A loop tryptophan, its broad ring available for a binder to lean on, marks this site on a DUF3024 domain-containing protein from Actinomycetes. The binder is a helical minibinder of 87 residues. Every structure and binding outcome described here is computed rather than measured.

Target sequence: MAAVSTPEIHVRRIASYCAGRVPNHLRDQVQVVHNVRGSAVTIIETRPPWDGSDGEWTRRPIAQLRYDRRRWRLWWPDRRNRWHAVDAPAAHSPDPLLEILDDPTRAPFW

Starting binder: MDEELVKKVFRRGLLTIKDPSTSSHSFGYEVLHMFPDVPFEAIKRALVETAEELLRDESVSPETKRIVRELAEATLRVIDAQERREQ

Co-folded model of the target and the binder:
């Protein structure tokens, strides 16, 4: 029941951020989902195969929020899918980190 | 040698993809992950050279050339963005 300490309201906020990124009329071209594993929440962009095949949609990890000691931290993936911490303060809620994902002064996540 | 393989993948993608706006992110992402040990500069060079070869090819239709130009520019932006994140 309570094995993971991630606050449910915070995970719902991350889910809402993901759902809000794609207008309904584009959902056959791109979707944004989240995956919860332990205390980590990964934001994933999915798109149809670029070659037009009927294969599985590609899954591009955008960022990962990790919850530890009542604070969230943001991580980004390199092209070998290794995770690196974003240089930003830990936050008590996801919102400051989600704002970083859309910050035009930083290297883009999207 | 590895750069020539990158060019082959880009050639196939540039000739296959019909909607650059929806496919450039996954195309760029997948090439980067297919060749994680090839330097970003070599990948970008492979893309530019392949696009230029197709744009010079008289057997390629004008509509295909328009798609190639748009897709190469968009894919290059995806590659540049990842390079900036990793620097």
């Amino acid at each position: 029941m309570a094995a993971v300490s991630t606050p449910e309201i915070h995970v719902r906020r991350i889910a809402s951020y993901c759902a809000g990124r794609v207008p309904n009329h584009l959902r056959d071209q791109v979707q944004v989902v989240h995956n919860v594993r332990g205390s980590a929440v990964t934001i994933i962009e999915t798109r149809p195969p670029w070659d037009g095949s009927d294969g599985e949609w590609t899954r591009r990890p955008i960022a990962q929020l990790r919850y530890d000691r009542r604070r969230w931290r943001l991580w980004w993936p390199d092209r070998r899918n290794r995770w690196h911490a974003v240089d930003a303060p830990a936050a008590h809620s996801p919102d400051p980190l989600l704002e970083i994902l859309d910050d035009p002064t930083r290297a883009p996540f999207w | 040698m590895d750069e020539e393989l990158v060019k082959k993948v880009f050639r196939r993608g540039l000739l296959t993809i019909k909607d650059p706006s929806t496919s450039s992110h996954s195309f760029g992402y997948e090439v980067l992950h297919m060749f994680p040990d090839v330097p970003f500069e070599a990948i970008k060079r492979a893309l530019v050279e392949t696009a230029e070869e197709l744009l010079r090819d008289e057997s390629v239709s004008p509509e295909t050339k328009r798609i190639v130009r748009e897709l190469a520019e968009a894919t290059l932006r995806v590659i540049d963005a990842q390079e900036r994140r990793e620097q």

That tryptophan, W50, initially meets binder I17, F27 and E30. Target R79 and R80 face the end of binder helix 2 and the loop after it, while target W76 lies against R85 and E86 of binder helix 4. Each round makes substitutions in the running best, beginning with the starting binder, and is judged against it.

Q: Could you tell me whether F27G+F35L is likely to hurt the interaction with the target?

A: Yes, it is predicted to hurt. Glycine removes the helix 2 ring that rests on target W50, while L35 in the loop keeps the backbone hydrogen bond to target R79. The pose shifts: binder V9 and R12 move against W50, I17 leaves it, and R12 and T16 release target D51. Lost packing or a more flexible helix may contribute.

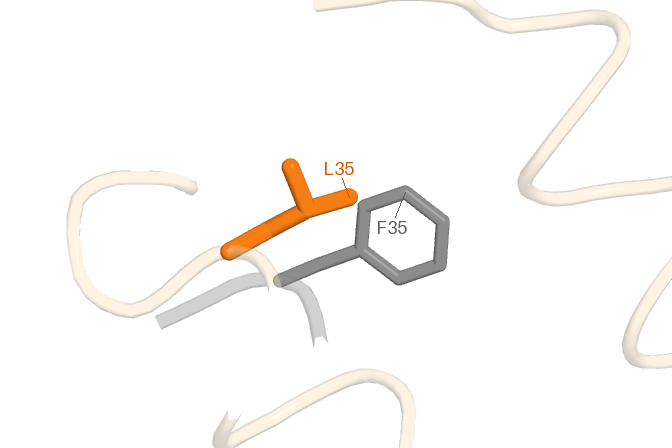
F35L with the old binder laid onto the new pose, old side chain gray and new orange; target residues, blue in close-ups, are too distant to appear here. These views use one predicted model apiece and draw its polar contacts as dashes; the text follows the consensus of the predictions, so the two can differ.

Q: What does E30K+E86D do to target engagement?

A: Much weaker engagement is predicted. In helix 2, K30 still lies against target W50 but loses the hydrogen bond to it and the contact with target T58. In helix 4, the shorter D86 only grazes target W76, D78 and R79, all of which glutamate engages. Charge reversal and reduced reach are both plausible causes.

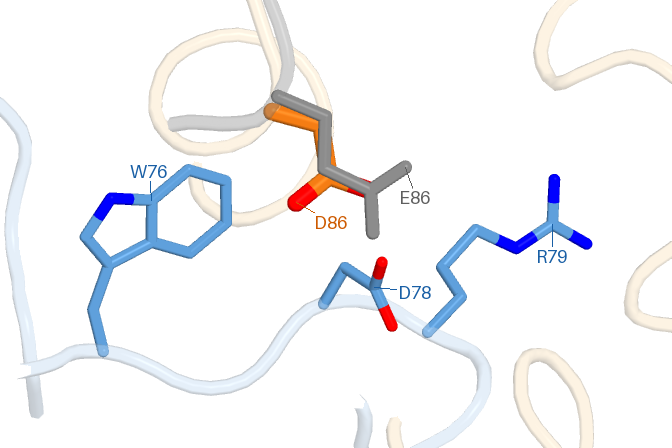
E86D beside target W76, D78 and R79.

Q: What's the binding verdict on L32K+R84E?

A: Unfavorable: far weaker predicted binding. Beforehand, L32 in helix 2 rests against target R79, and R84 in helix 4 skims target A107 and P108. The variant cannot be placed reliably, so its contacts are unknown. A lysine beside R79 might be repelled, but that is only an inference.

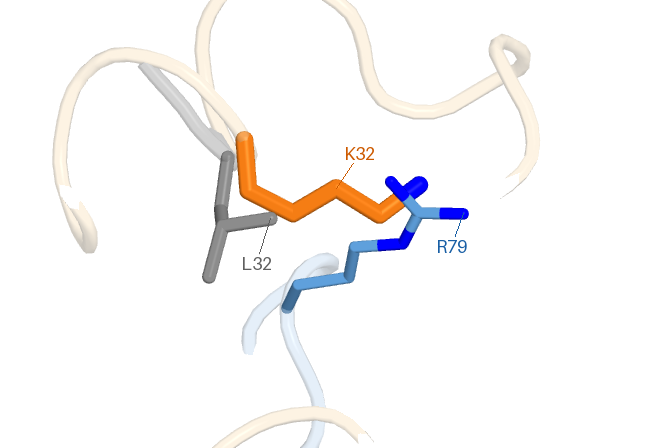
L32K near target R79, with the variant laid onto the earlier pose.

Q: Is R85G+E86Y enhancing, neutral or detrimental for interface affinity?

A: Strongly detrimental in the prediction. Glycine gives up most of the packing of binder R85 against target W76, A107 and F109. Y86 still meets target W76 and D78 but lacks the hydrogen bond to the backbone of target R79. Binder H25, Y29 and L32 also lose contacts, suggesting effects beyond helix 4.

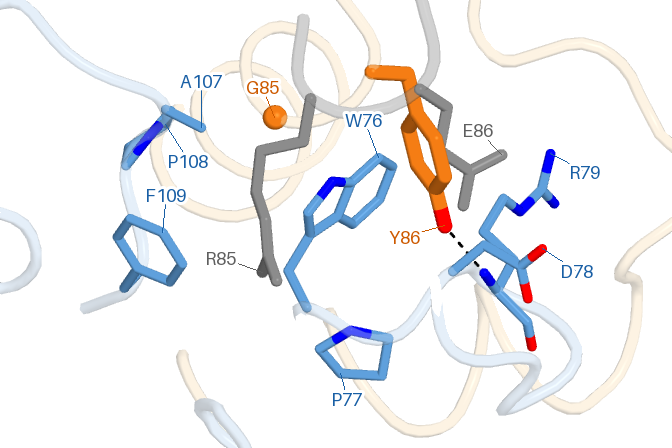
R85G+E86Y among target W76, D78, R79, A107 and F109.

Q: Is S26R+E86K likely to hurt the interaction?

A: Yes, the predicted harm is large. R26 in helix 2 stays against target R47, reaches W50 and hydrogen-bonds to the backbone of target P48. However, K86 retains only a glancing contact with target W76, and binder Q82 loses its bond to the backbone of target P77. The helix 4 losses may outweigh the gains, or arginine may sit poorly beside R47.

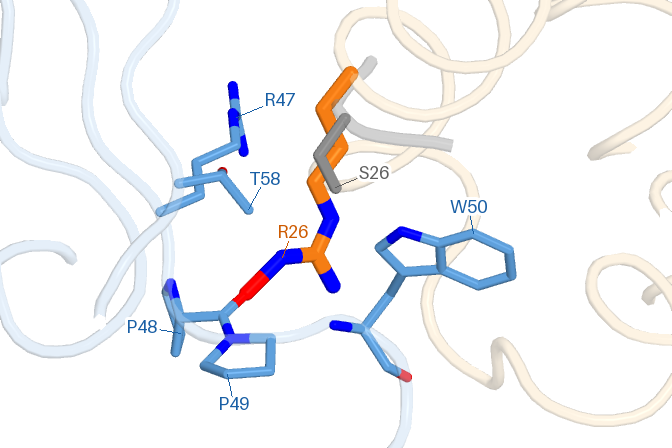
S26R with target R47, P48 and W50.

Q: What consequence does I17F+Q82V have for target engagement?

A: Weaker engagement is expected. F17 in the loop meets target W50 just as isoleucine does, but V82 in helix 4 has no polar group to bond to the backbone of target P77. The salt bridge from binder R12 to target D51 and the hydrogen bond from binder E30 to W50 also disappear, so lost polar contacts may explain the decline.

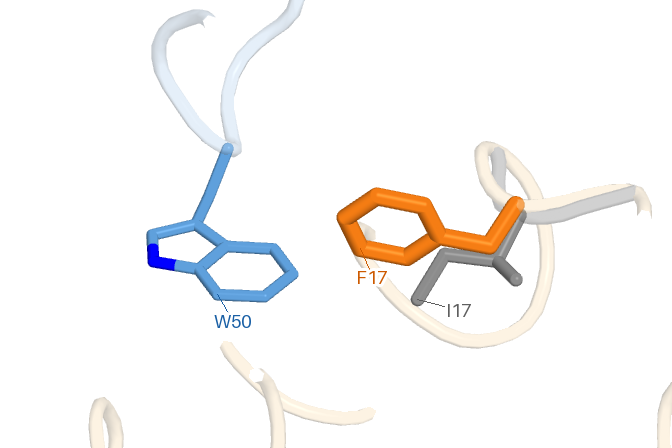
I17F beside target W50, with the old binder laid onto the new pose.

Q: What's the verdict on P36S+R85W?

A: Unfavorable: weaker modelled binding. S36 in the loop keeps a backbone hydrogen bond to target R80 but drops the one to R79. W85 holds target W76 and A107 and trades F109 for V86. Binder H33 and Q82 lose hydrogen bonds to target N81 and P77, respectively, which suggests a looser grip on this stretch.

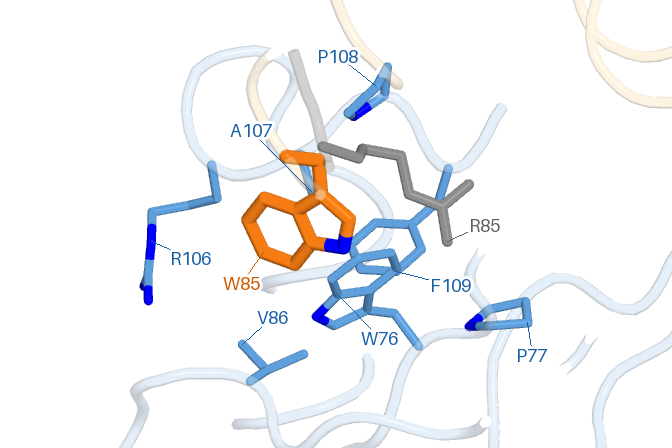
R85W among target W76, V86, A107 and F109.

Q: How would you classify the effect of F27V+R84Y on affinity?

A: Neutral, as computed. V27 no longer holds target W50, and Y84 gives up arginine's faint touch on target A107 and P108. The ring at binder position 27 therefore looks dispensable, and the setback with F27G+F35L may owe more to glycine itself or to L35.

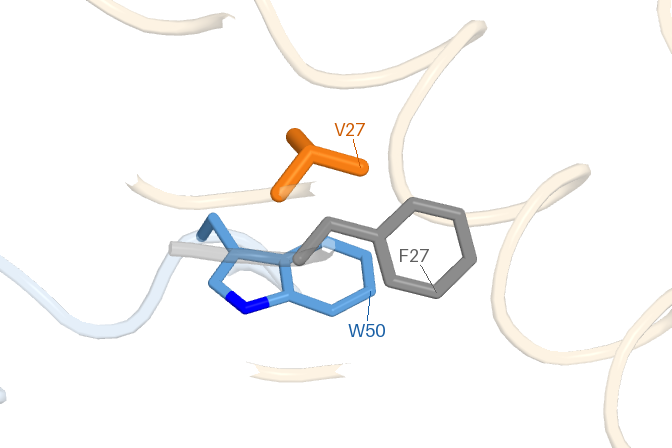
F27V near target W50.

Q: Could you say whether R12K+A46L is likely to hurt the interaction?

A: No, the predicted interaction stays about the same. In helix 1, K12 exchanges the salt bridge with target D51 for packing against W50, perhaps an even trade. Position 46 in binder helix 3 makes no lasting target contact with either side chain.

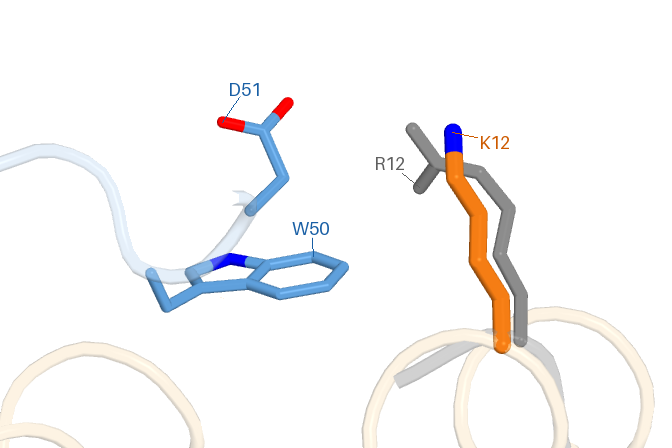
R12K with target W50 and D51.

Q: How does target engagement respond to S23M+P39A?

A: No real change is expected. Binder position 23 in helix 2 goes from brushing target W50 to brushing R47 and P48, and loop position 39 remains at the fringe of target R79. Neither substitution makes or breaks a firm contact, and the starting binder remains the running best.

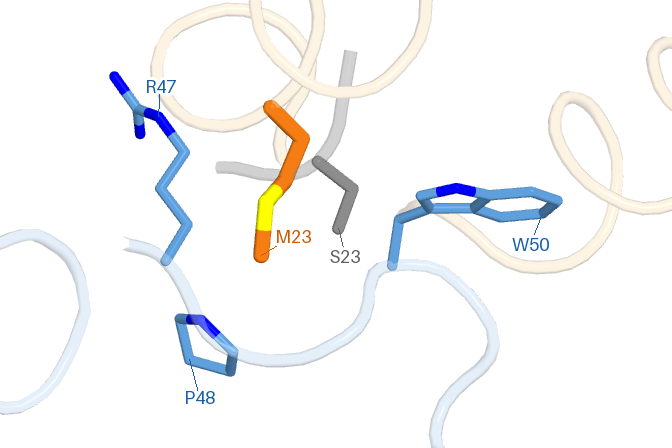
S23M near target R47, P48 and W50.

Q: What's the binding verdict on S23F+Y29M?

A: Favorable: stronger predicted binding, and both substitutions enter the running best. F23 settles against target Q29, R47 and W50, so a flat ring may fill space that serine and methionine do not. Further along helix 2, M29 keeps target R60 but releases P61. Binder S26 gains a hydrogen bond to target E45, while binder T16 and H25 lose contacts. Neither substitution can take sole credit.

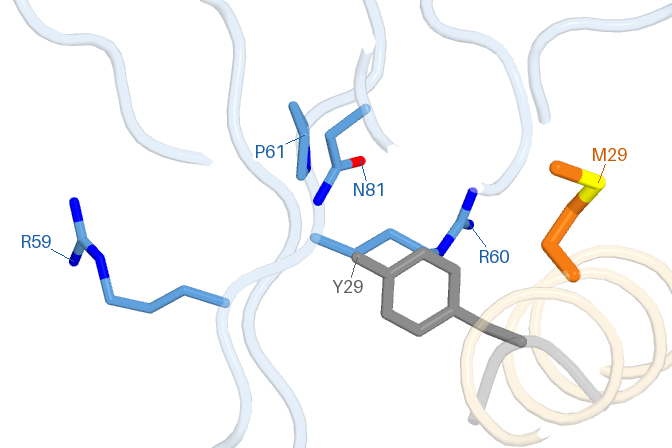
Y29M beside target R60, P61 and N81.

Q: Is E30Y+R85F enhancing, neutral or detrimental?

A: Detrimental to predicted affinity. In the running best, binder E30 now forms a salt bridge with target R47; tyrosine loses it and keeps only the packing against W50. F85 stays on target W76 and A107 but misses F109. Both rings preserve some packing while removing a charge that may matter.

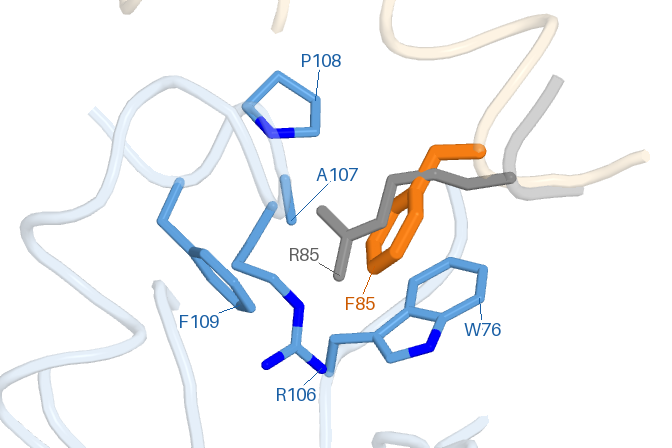
R85F among target W76, A107 and F109.

Q: Would E30F+E86W be likely to hurt the interaction?

A: Yes, severely, according to the prediction. F30 forfeits the salt bridge to target R47. W86 spreads over target W76, D78 and R79, bonding to the backbone of P77 instead of R79. Binder S26 and P36 lose hydrogen bonds, although H25 and L32 gain them. Extra aromatic surface apparently cannot stand in for the two glutamates.

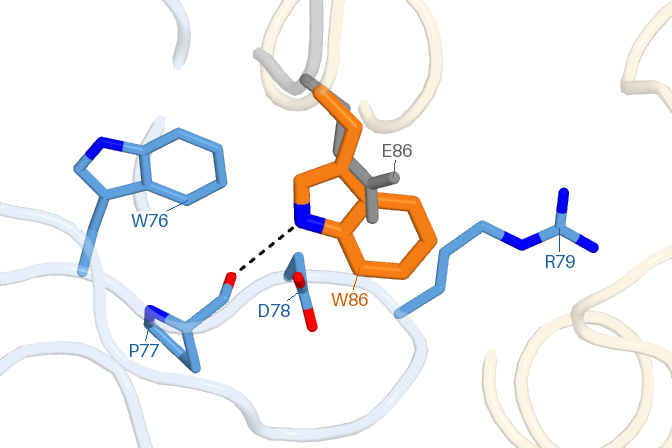
E86W with target W76, P77, D78 and R79, the old binder laid onto the new pose.

Q: What follows for target engagement from E30Q+E86D?

A: Much weaker engagement is predicted. Q30 has glutamate's shape and still touches target W50, but it lacks the charge to pair with target R47. D86 keeps the charge yet again falls short of firm contact with target W76, D78 and R79. Even conservative substitutions can remove what a contact needs.

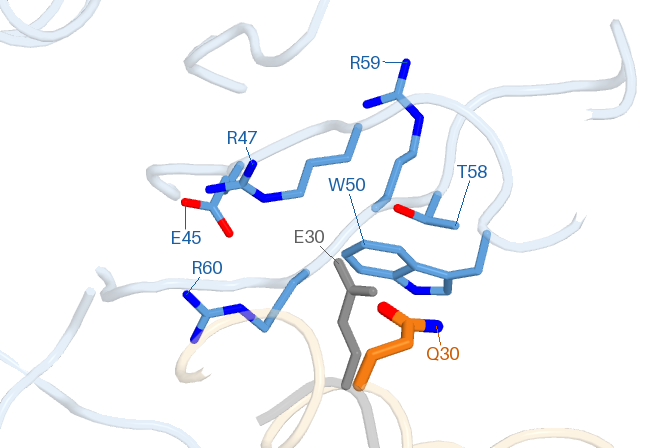
E30Q among target E45, R47, W50 and R60.

Q: What's the verdict on F40Q+R85N?

A: Unfavorable: far weaker computed binding. F40 in helix 3 lies against target R79, which glutamine hardly reaches, and the short N85 retains target W76 and A107 but loses F109. Binder L32, H33 and E86 gain contacts around target D78 and R79 without rescuing the design. Aromatic rings suit arginine, so losing F40 may be part of the cost.

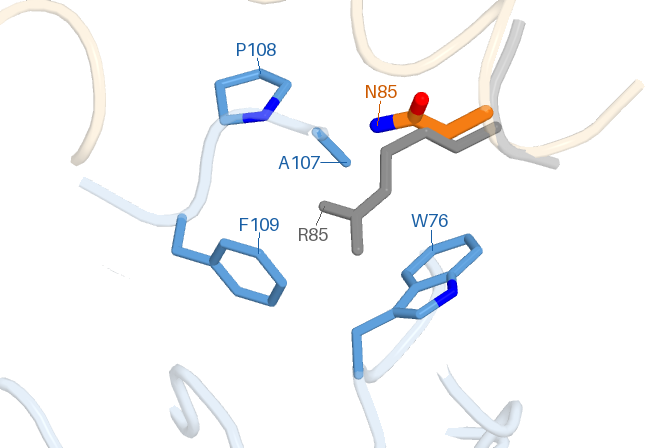
R85N near target W76, A107, P108 and F109.

Q: How would you classify the effect of V9M+M34R on affinity?

A: Enhancing, in the prediction, and both substitutions are carried forward. M9 in helix 1 just reaches target W50, where valine has no lasting contact. Position 34 in helix 2 has no steady target partner before or after. Binder F23 gains packing against target V30, but these small changes do not clearly explain the improvement.

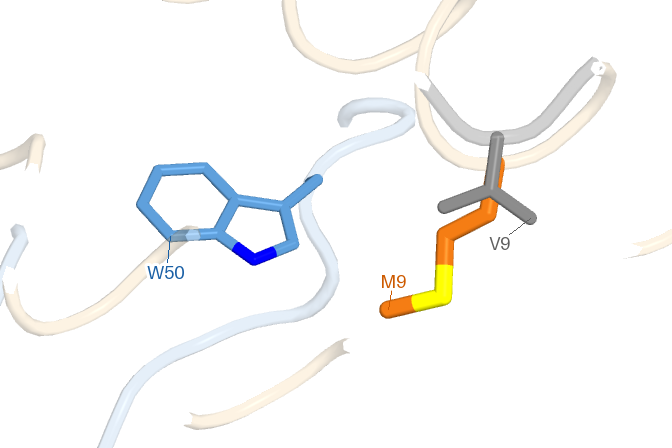
V9M near target W50.

Q: Could you tell me whether R12K+T64R is likely to hurt the interaction?

A: Yes, it is expected to hurt. K12 keeps the salt bridge to target D51 and adds packing there and on W50, while binder H25 gains a hydrogen bond to target R60. Position 64 in helix 4 makes no sustained target contact either way. The contacts leave the decline unexplained; R12K is tolerated earlier, but with a different partner and background.

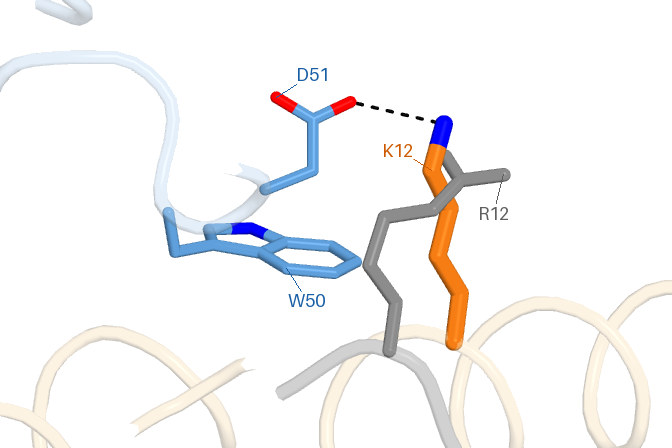
R12K beside target W50 and D51.

Q: What does T22K+E30D do to target engagement?

A: Little change is predicted, so the running best stands. K22 in helix 2 rests on target L26, which threonine only skims. Binder E30 by now hydrogen-bonds to target W50 again, and D30 preserves both that bond and the packing. It adds a salt bridge with target R60 but approaches the like charge of target E45, effects that may cancel.

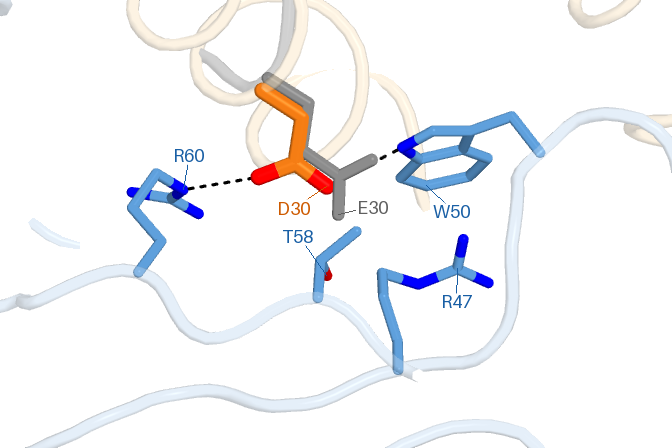
E30D among target R47, W50, T58 and R60.

The best design overall carries V9M+S23F+Y29M+M34R. It is predicted to be far better than the starting binder, and its interface is modelled with confidence.

Final binder: MDEELVKKMFRRGLLTIKDPSTFSHSFGMEVLHRFPDVPFEAIKRALVETAEELLRDESVSPETKRIVRELAEATLRVIDAQERREQ

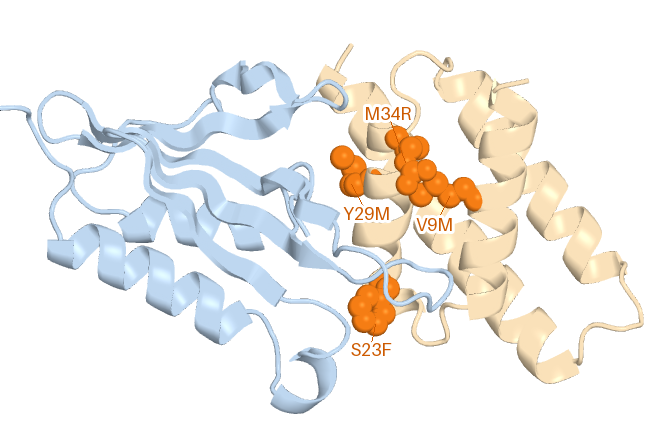
The final complex, target pale blue and binder pale orange, with the side chains of V9M+S23F+Y29M+M34R as orange spheres.

Around target W50, the predictions favor nonpolar packing together with an acid at binder position 30. Glutamate or aspartate serves there, whereas every variant with a neutral or positive replacement fares worse. They also favor F23 paired with M29, and M9 paired with R34, though the reason for the latter pair is unclear. Binder position 27 appears to accept valine, but glycine is best avoided.

Around target R79 and R80, the favored designs keep binder L32 and F40 for packing, H33 for hydrogen bonds, D37 for a salt bridge, and the backbone hydrogen bonds of F35, P36 and V38. Against target W76, they keep the long, charged binder side chains R85 and E86. Every round that alters either one does worse, and by a large margin whenever E86 changes. Because substitutions always come in pairs, these preferences are inferred, but the predictions argue against shortening those two side chains, reversing the charge at 86, or trading either for aromatic bulk.